Biochemist: The target is an HD domain-containing protein from an unclassified Paenibacillus.

Target sequence: MSTLNKAIELAALFHEGQKDKSGQPYILHPLRVMMSLEAEDAKIVGVLHDTIEDTELTLERLKNEGFSNTIHSRRSDKCDKTRS

Starting minibinder: MSLEEKRRKKRIRNRYEKYRELVLFGKERAKGSKEITEEAERLVDFFDYLIEKPDVDEESDRYLRKIISRKMDRFIRILQRYSEEEKRRKKLSQ

Predicted complex (target, then binder):
């Protein structure tokens, strides 16, 4: 339900301890991107796309927090690529 | 292929899957927009292509990260524009 608050919470959690080149908390970067946007949907995608790129946020956690499409086209052959 | 190489390729594919899921999330939140739907579908096709690639090395992944960043920024800007246009339409209809 609360998608923007949850997105901010996830970003803060997974960026914990990360620093930027200047030694500042890395979380300030995705927050700055988010604050440059006005639309809620843009803010959510903006704050999370850096978190996906730069942290250990898992696909399962992302889905469990409600950031997934209910169509769930997780084709079984792709989900099984760890099998050889 | 070594176990470490299999693990690296899985991590890269998982990242592409996370981007794919985020794009689909944005599409569903703004599904009243044809522009967003079409852009989201192009991005999903792009990530599906990357997930299907048989060999993604670290150099290719580094290059693709930059391309992905630009594509996601474009998608975010389209989401921003749509929300502003919908707000304007609602104001005019009152």
């Amino acid at each position: 339900m609360s998608t923007l608050n949850k997105a901010i919470e996830l970003a803060a959690l997974f960026h914990e301890g990360q620093k930027d080149k200047s030694g500042q908390p890395y979380i300030l970067h995705p927050l700055r991107v988010m604050m440059s946007l006005e639309a809620e949907d843009a803010k959510i995608v903006g704050v999370l796309h850096d978190t996906i790129e730069d942290t250990e946020l898992t696909l399962e956690r992302l889905k469990n927090e409600g950031f997934s499409n209910t169509i769930h086209s997780r084709r079984s052959d792709k989900c099984d690529k760890t099998r050889s | 292929m070594s176990l470490e190489e299999k693990r690296r390729k899985k991590r890269i594919r998982n990242r592409y899957e996370k981007y794919r899921e985020l794009v689909l999330f944005g599409k569903e939140r703004a599904k009243g927009s044809k522009e967003i739907t079409e852009e989201a579908e192009r991005l999903v096709d792009f990530f599906d292509y990357l997930i299907e690639k048989p060999d993604v090395d670290e150099e290719s992944d580094r290059y693709l990260r930059k391309i992905i960043s630009r594509k996601m920024d474009r998608f975010i800007r389209i989401l921003q524009r749509y929300s502003e246009e919908e707000k304007r339409r609602k104001k005019l209809s009152q």

Structural biologist: All the structures and binding outcomes we discuss come from calculation, and none from measurement.

Biochemist: What happens with Lys18Ala and Phe25Trp, both in the binder's first helix?

Structural biologist: The pair is predicted to boost binding, and this mutant becomes the parent, the design that further swaps build on and are compared with. Lys18 lies against the target's Ile52, Thr58, Leu59 and Leu62 and hydrogen-bonds to the Leu57 backbone; alanine keeps only Ile52. Phe25 touches the target's Thr3, Ile44 and Phe67, while tryptophan covers Asp41, Ile44, Val45, Phe67 and Ser68. The broader ring may suit this largely hydrophobic patch, but either swap could be responsible.

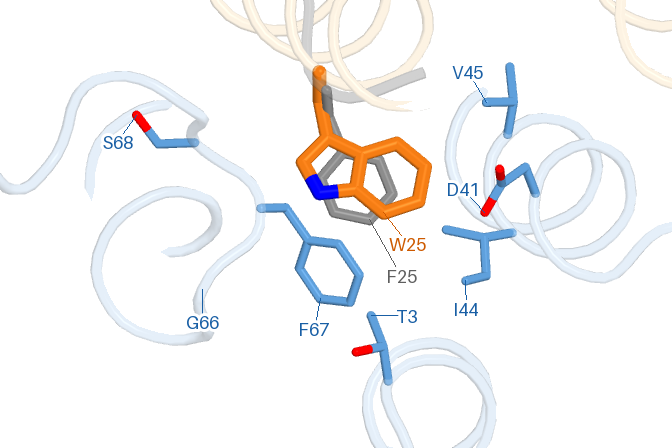
Phe25Trp, with the old side chain gray, the new one orange, and target residues including Ile44, Val45 and Phe67 blue. The close-ups each come from a single predicted structure, whose polar contacts are dashed; a bond that most other predictions lack is treated as absent in the text.

Biochemist: And Tyr19Leu, in the same helix?

Structural biologist: The modelled interface improves, so Leu19 joins the parent. Leucine loses tyrosine's hydrogen bond to the backbone of the target's His49 but still rests against His49, Ile52 and Glu53. The target's Leu59 also meets binder Ala18 instead of Glu17. I infer that a compact hydrophobic side chain fits well enough to make that bond dispensable.

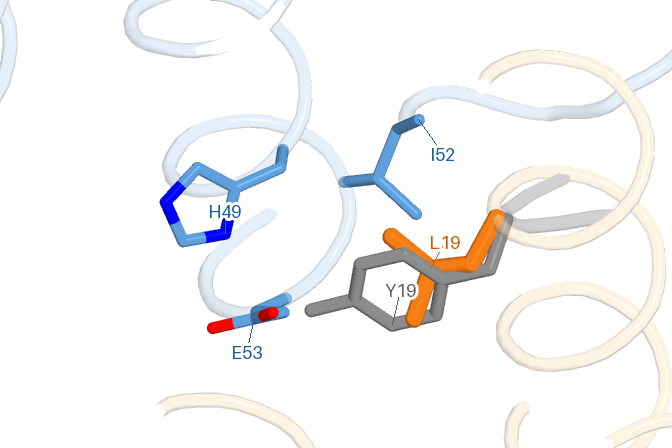
Tyr19Leu beside the target's His49, Ile52 and Glu53.

Biochemist: What about Glu21Ala with Arg29Phe, further along that helix?

Structural biologist: That mutant is disfavored by the calculation, and the parent stays. Glu21 touches the target's Leu59 and hydrogen-bonds to Ser68, whereas alanine meets Ile71. Phenylalanine at 29 keeps contact with the target's Asp41 and adds Ala39 and Ala42, but loses arginine's hydrogen bond to Asn69. The binder also shifts position. Losing polar anchors may be the cost, though I can't separate the swaps.

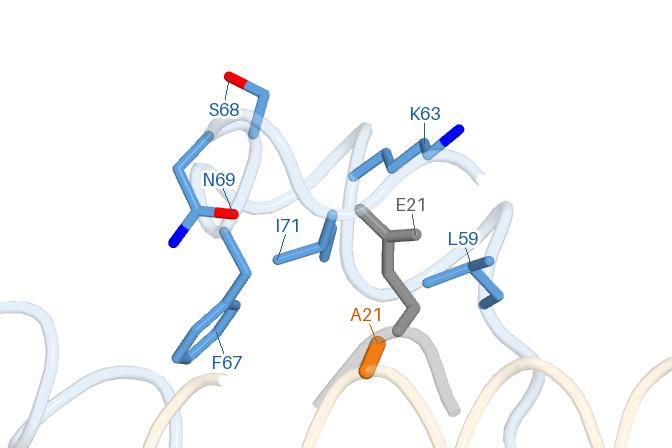
Glu21Ala with the target's Leu59, Ser68 and Ile71.

Biochemist: How do Ile76Val in the third helix and Glu84Pro in the fourth fare together?

Structural biologist: The predicted effect is positive, and both enter the parent. Valine retains the target's Leu37, Val45 and Gly46, trading His49 for Ala42. Proline makes no lasting contact, but removes a negative charge near the target's Glu38, although binder Lys87 loses its salt bridge to that residue. A neater fit, less repulsion or both could explain the gain.

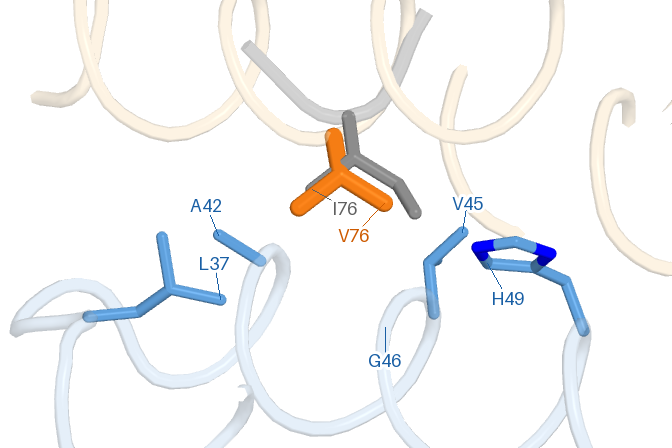
Ile76Val among the target's Leu37, Ala42, Val45, Gly46 and His49.

Biochemist: What does Ser83Gly do, in the loop between those helices?

Structural biologist: Predicted binding is about the same, so the parent keeps serine. Ser83 only grazes the target's Ala39, and glycine has no stable contact. Binder Glu21 also loses a hydrogen bond to the target's Asn69 backbone, apparently at little cost.

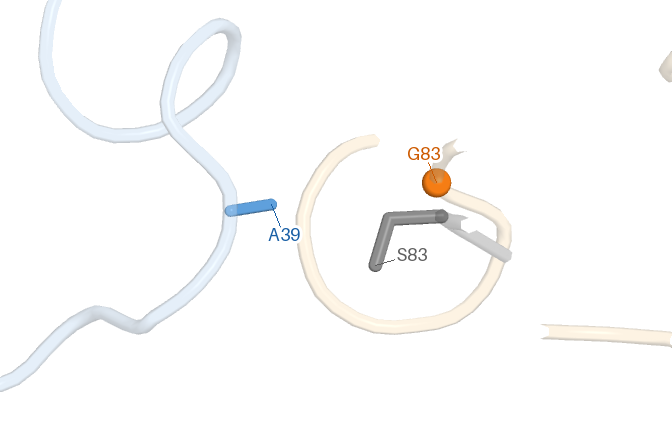
Ser83Gly near the target's Ala39.

Biochemist: And Ser69Lys, in the third helix?

Structural biologist: The calculation is indifferent, and the swap is left out. Serine brushes the target's His49 and Glu53, while lysine forms a salt bridge with Asp50. The charges match, but pairing them means shedding bound water and restraining a flexible side chain, which may cancel the benefit.

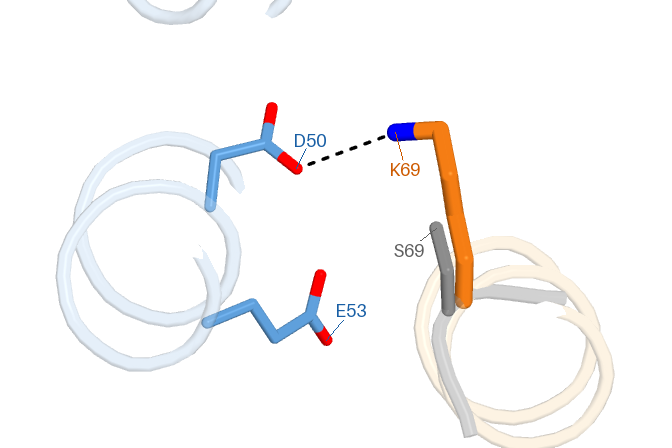
Ser69Lys beside the target's Asp50 and Glu53.

Biochemist: Suppose Ala18Leu in the first helix comes with Arg65Gln in the third?

Structural biologist: The modelled interface deteriorates sharply, so neither is kept. Leucine adds the target's Thr58 and Leu62 to alanine's Ile52 and Leu59, much like the original lysine. Glutamine loses arginine's faint contact with the target's Glu53, and binder Glu21 lets go of the target's Ser68 and Asn69. Bulk at 18 may disturb the helix's seating, or the positive charge at 65 may matter.

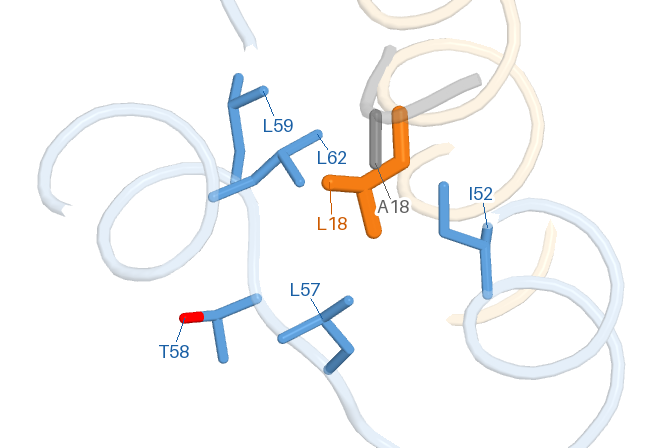
Ala18Leu with the target's Ile52, Thr58, Leu59 and Leu62.

Biochemist: What comes of Glu28Asp, in the first helix?

Structural biologist: The predicted effect is neutral, and Glu28 stays. Glutamate has no persistent partner, while the shorter aspartate hydrogen-bonds to the target's Asn69. That bond may simply replace one with water.

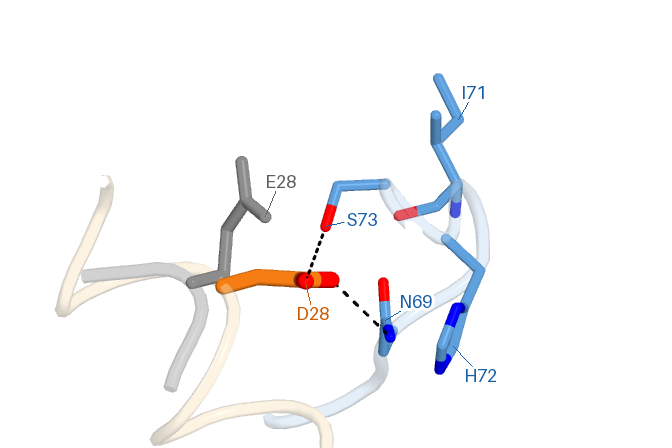
Glu28Asp near the target's Asn69, Ile71, His72 and Ser73.

Biochemist: How does Ser69Lys do alongside its neighbor Ile68Val?

Structural biologist: It comes out level in the calculation, leaving the parent as it is. Valine leans on the target's Glu53 just as isoleucine does. Lysine replaces serine's light contacts with salt bridges to the target's Asp50, Glu53 and Asp54, yet even this fuller pairing brings no net gain.

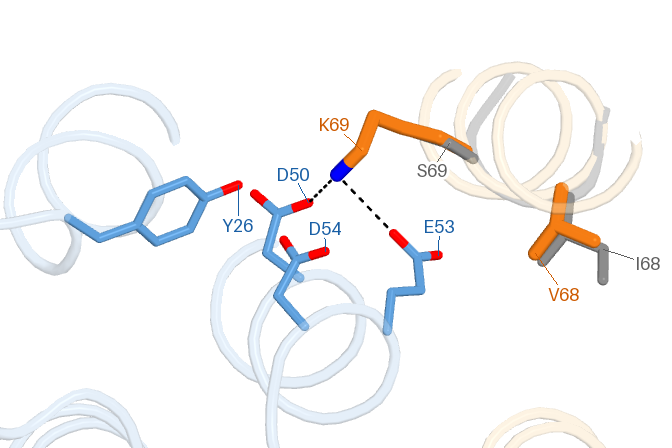
Ser69Lys and Ile68Val with the target's Asp50, Glu53 and Asp54.

Biochemist: And Leu79Met, later in the third helix?

Structural biologist: Modelled binding hardly moves, so leucine remains. Both side chains sit on the target's Ala42 and Val45, and methionine also reaches Asp41. This spot seems to accept either of these similarly sized hydrophobic residues.

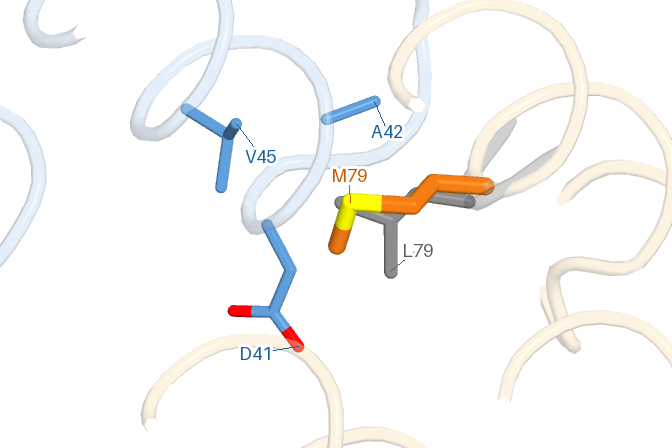
Leu79Met against the target's Asp41, Ala42 and Val45.

Biochemist: What if Ser69Lys is paired with Asp73His, one helical turn away?

Structural biologist: No real change is predicted, and neither is adopted. Lysine again bridges to the target's Asp50, Glu53 and Asp54. Asp73 hydrogen-bonds to the target's His49 but sits near the like-charged Asp50; histidine only skims both. Relief from repulsion may offset the lost bond.

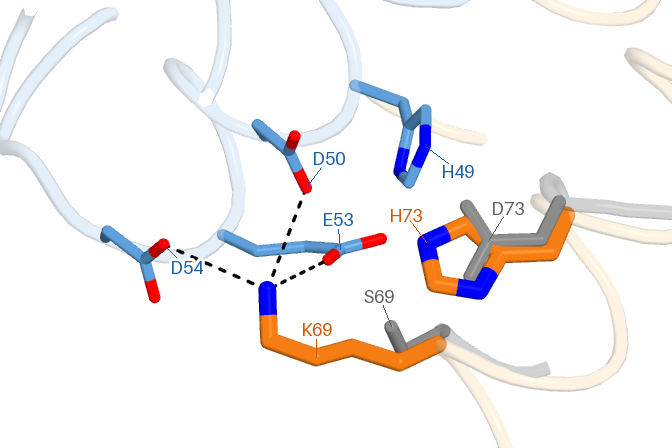
Ser69Lys and Asp73His beside the target's His49, Asp50, Glu53 and Asp54.

Biochemist: How about Glu21Gln in the first helix with Arg89Lys in the fourth?

Structural biologist: The pair is neither favored nor disfavored by the calculation, so the parent stands. Glutamine keeps the target's Leu59, exchanges Ser68 for Leu62, and hydrogen-bonds to the backbone of Phe67 instead of Asn69. At 89, either residue scarcely reaches the target's Glu38. It looks like an even trade.

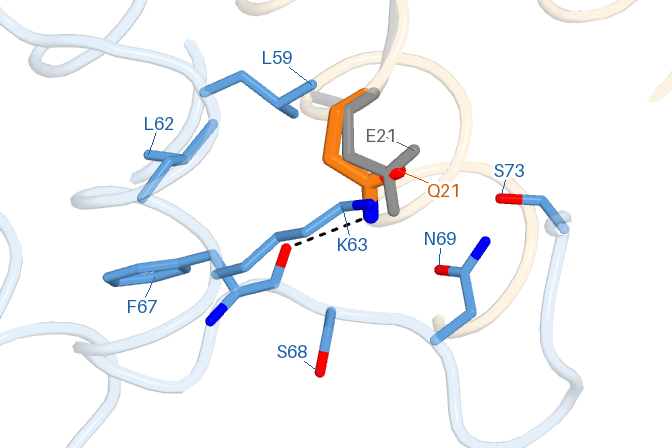
Glu21Gln among the target's Leu59, Leu62, Phe67, Ser68 and Asn69.

Biochemist: What does Val76His do in the third helix?

Structural biologist: It is predicted to diminish binding, and valine stays. Histidine still meets the target's Leu37, Val45 and Gly46 but loses Ala42, and binder Arg29 loses its salt bridge to the target's Asp41. A larger, polar ring probably suits this nonpolar surface poorly.

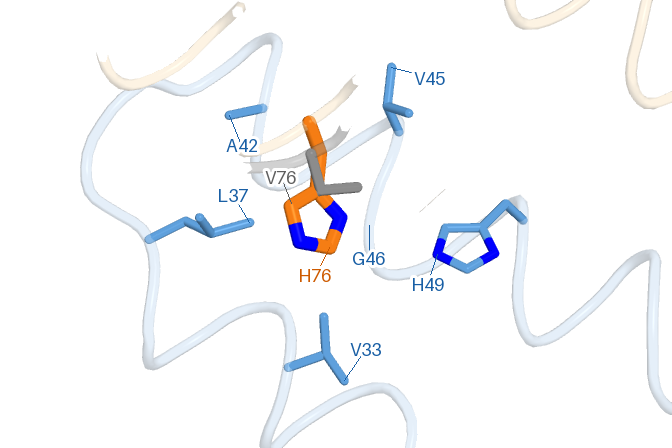
Val76His with the target's Leu37, Ala42, Val45 and Gly46.

Biochemist: And Gln80Asn, a turn further on?

Structural biologist: The modelled interface holds steady, and the parent keeps glutamine. Both amides hydrogen-bond to the backbone of the target's Glu38 and Ala39 and touch Leu37, with asparagine resting on Ala42 rather than Glu38. Preserving those bonds may be why the shorter side chain is tolerated.

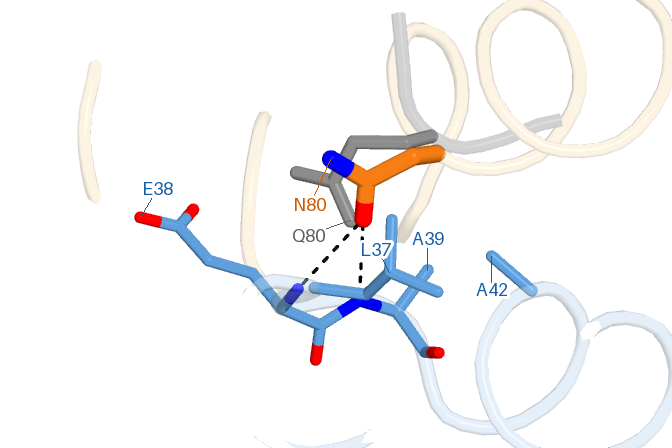
Gln80Asn beside the target's Leu37, Glu38, Ala39 and Ala42.

Biochemist: What about Leu22Phe in the binder's first helix with Glu52Arg in its second?

Structural biologist: The predicted effect is strongly negative, and both are dropped. Leu22 nestles against the target's Val45, Leu48, His49 and Ile52, and phenylalanine adds Ile44 and Phe67. But binder Asp73 and Gln80 lose hydrogen bonds to the target's His49 and Glu38, respectively, and binder Val76 leaves the target's Gly46. Binder position 52 has no stable target contact either way, so I suspect the ring pries the third helix away, though this pair can't establish that.

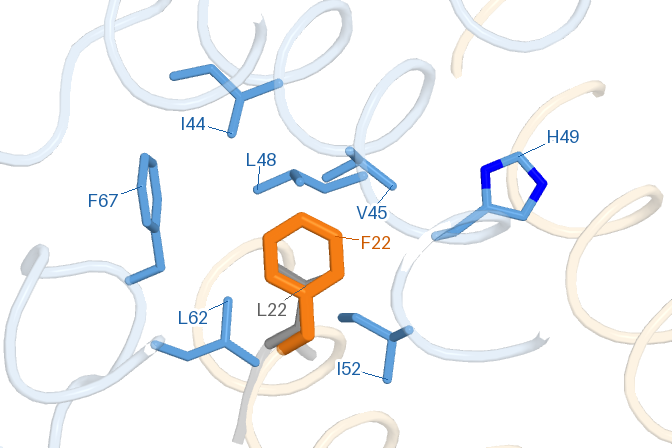
Leu22Phe among the target's Ile44, Val45, Leu48, His49, Ile52 and Phe67.

Biochemist: What happens when Glu21Arg reverses a charge in the first helix?

Structural biologist: Expected binding is essentially unchanged, so Glu21 remains. Arginine keeps the target's Leu59, gives up Ser68 and the Asn69 backbone bond, and sits near the target's positive Lys63. Those contacts would suggest a penalty, so they don't explain the result.

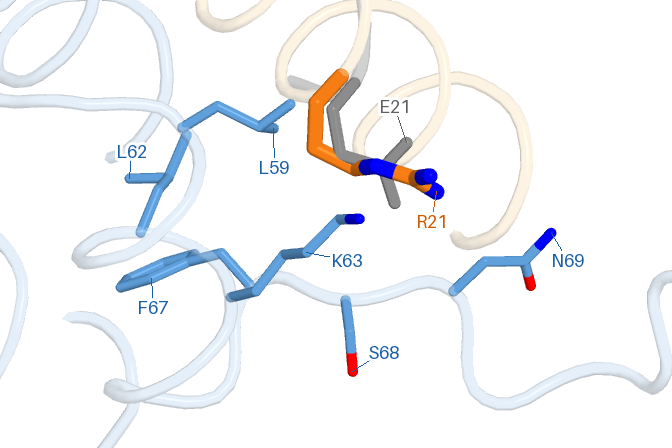
Glu21Arg near the target's Leu59, Lys63, Ser68 and Asn69.

Biochemist: And Ser69Asp with Leu79Ala, both in the third helix?

Structural biologist: The calculation disfavors this mutant, and it is set aside. Where serine makes only glancing contact, aspartate puts a negative charge beside the target's Asp50 and Glu53. Alanine loses leucine's hold on the target's Val45 and hardly reaches Ala42. Repulsion and lost hydrophobic packing are both plausible causes.

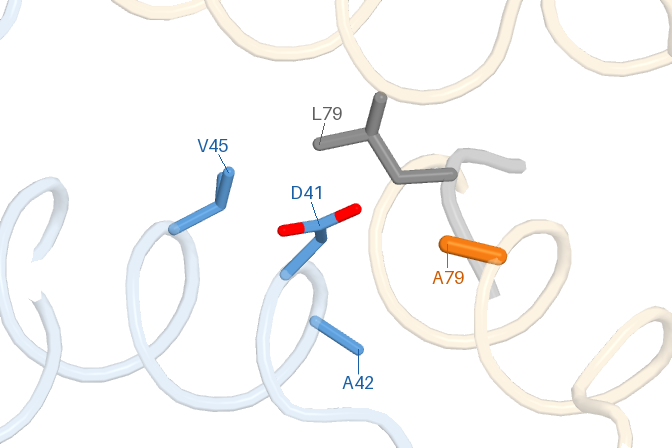
Leu79Ala with the target's Asp41, Ala42 and Val45.

Biochemist: What does Leu22Phe do by itself?

Structural biologist: It is predicted to diminish binding greatly, so leucine stays. The mutant can't be placed reliably on the target, leaving no new contacts to interpret. Still, this swap is damaging without Glu52Arg, presumably because the space leucine fills between the target's Val45, Leu48, His49 and Ile52 is too tight for a rigid ring.

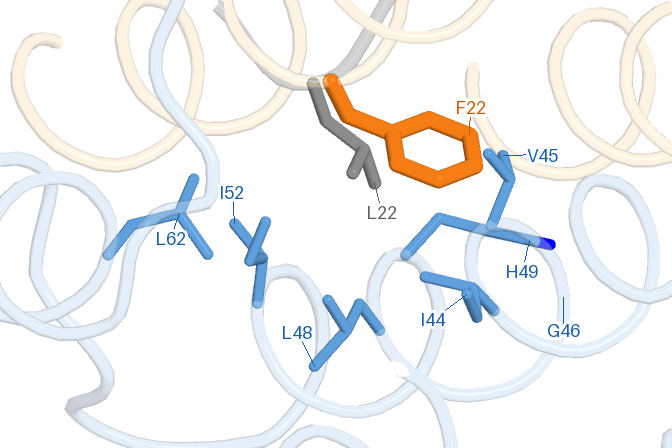
Leu22Phe, laid onto the parent's pose, with the target's Val45, Leu48, His49 and Ile52.

Biochemist: How about Glu52Ala in the binder's second helix with Arg89Glu in its fourth?

Structural biologist: The predicted effect is negligible, and the parent is retained. Neither residue at 52 engages the target, and glutamate at 89 loses only arginine's marginal contact with the target's Glu38. Both positions appear peripheral.

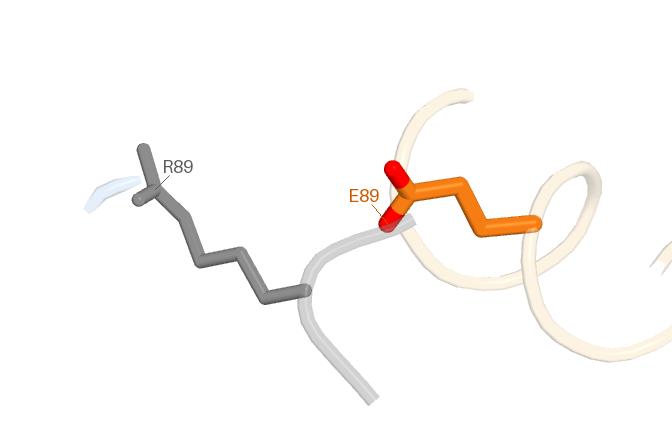
Arg89Glu, with the old binder laid onto the new pose and no target residue close enough to draw.

Biochemist: Which design comes out best overall?

Structural biologist: The parent carrying Lys18Ala, Tyr19Leu, Phe25Trp, Ile76Val and Glu84Pro. The calculation favors it over the start by a wide margin, and its interface is modelled with confidence.

Final sequence: MSLEEKRRKKRIRNRYEALRELVLWGKERAKGSKEITEEAERLVDFFDYLIEKPDVDEESDRYLRKIISRKMDRFVRILQRYSPEEKRRKKLSQ

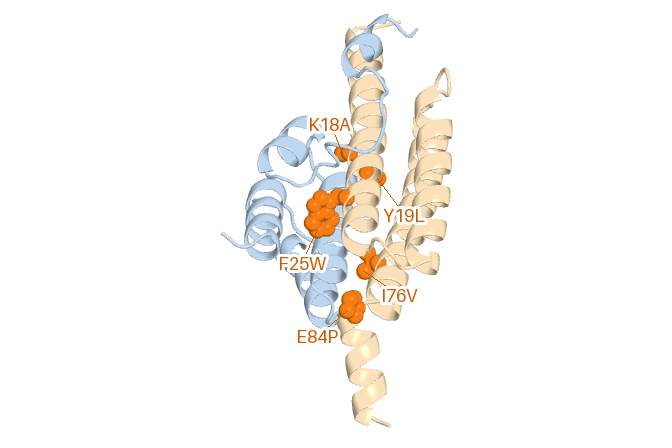
The whole final complex, with the target pale blue, the binder pale orange, and side chains that differ from the start as orange spheres.

Biochemist: So what does this target want from a binder?

Structural biologist: The predictions favor well-sized hydrophobic side chains on the binder's first and third helices, covering the target's helical surface around Val45, His49 and Ile52. On the first helix, that means leucines at 19 and 22, flanked by a small Ala18 and a broad Trp25 that reaches the target's Ile44 and Phe67, although those two are only favored as a pair. On the third, it means a compact valine at 76 and leucine or methionine at 79, over the target's Ala42 and Val45, plus an amide at 80 to bond with the target's Glu38 and Ala39 backbone. Val76 shares its credit with Pro84, which removes an acid near the target's Glu38.

Binder position 21 accepts several long polar residues, and extra salt bridges from 69 bring no predicted gain. The clearest things to avoid are phenylalanine at 22 and histidine at 76. With less certainty about which swap is to blame, the predictions also disfavor enlarging Ala18 while removing Arg65, making both 21 and 29 nonpolar, and placing an acid at 69 while trimming Leu79.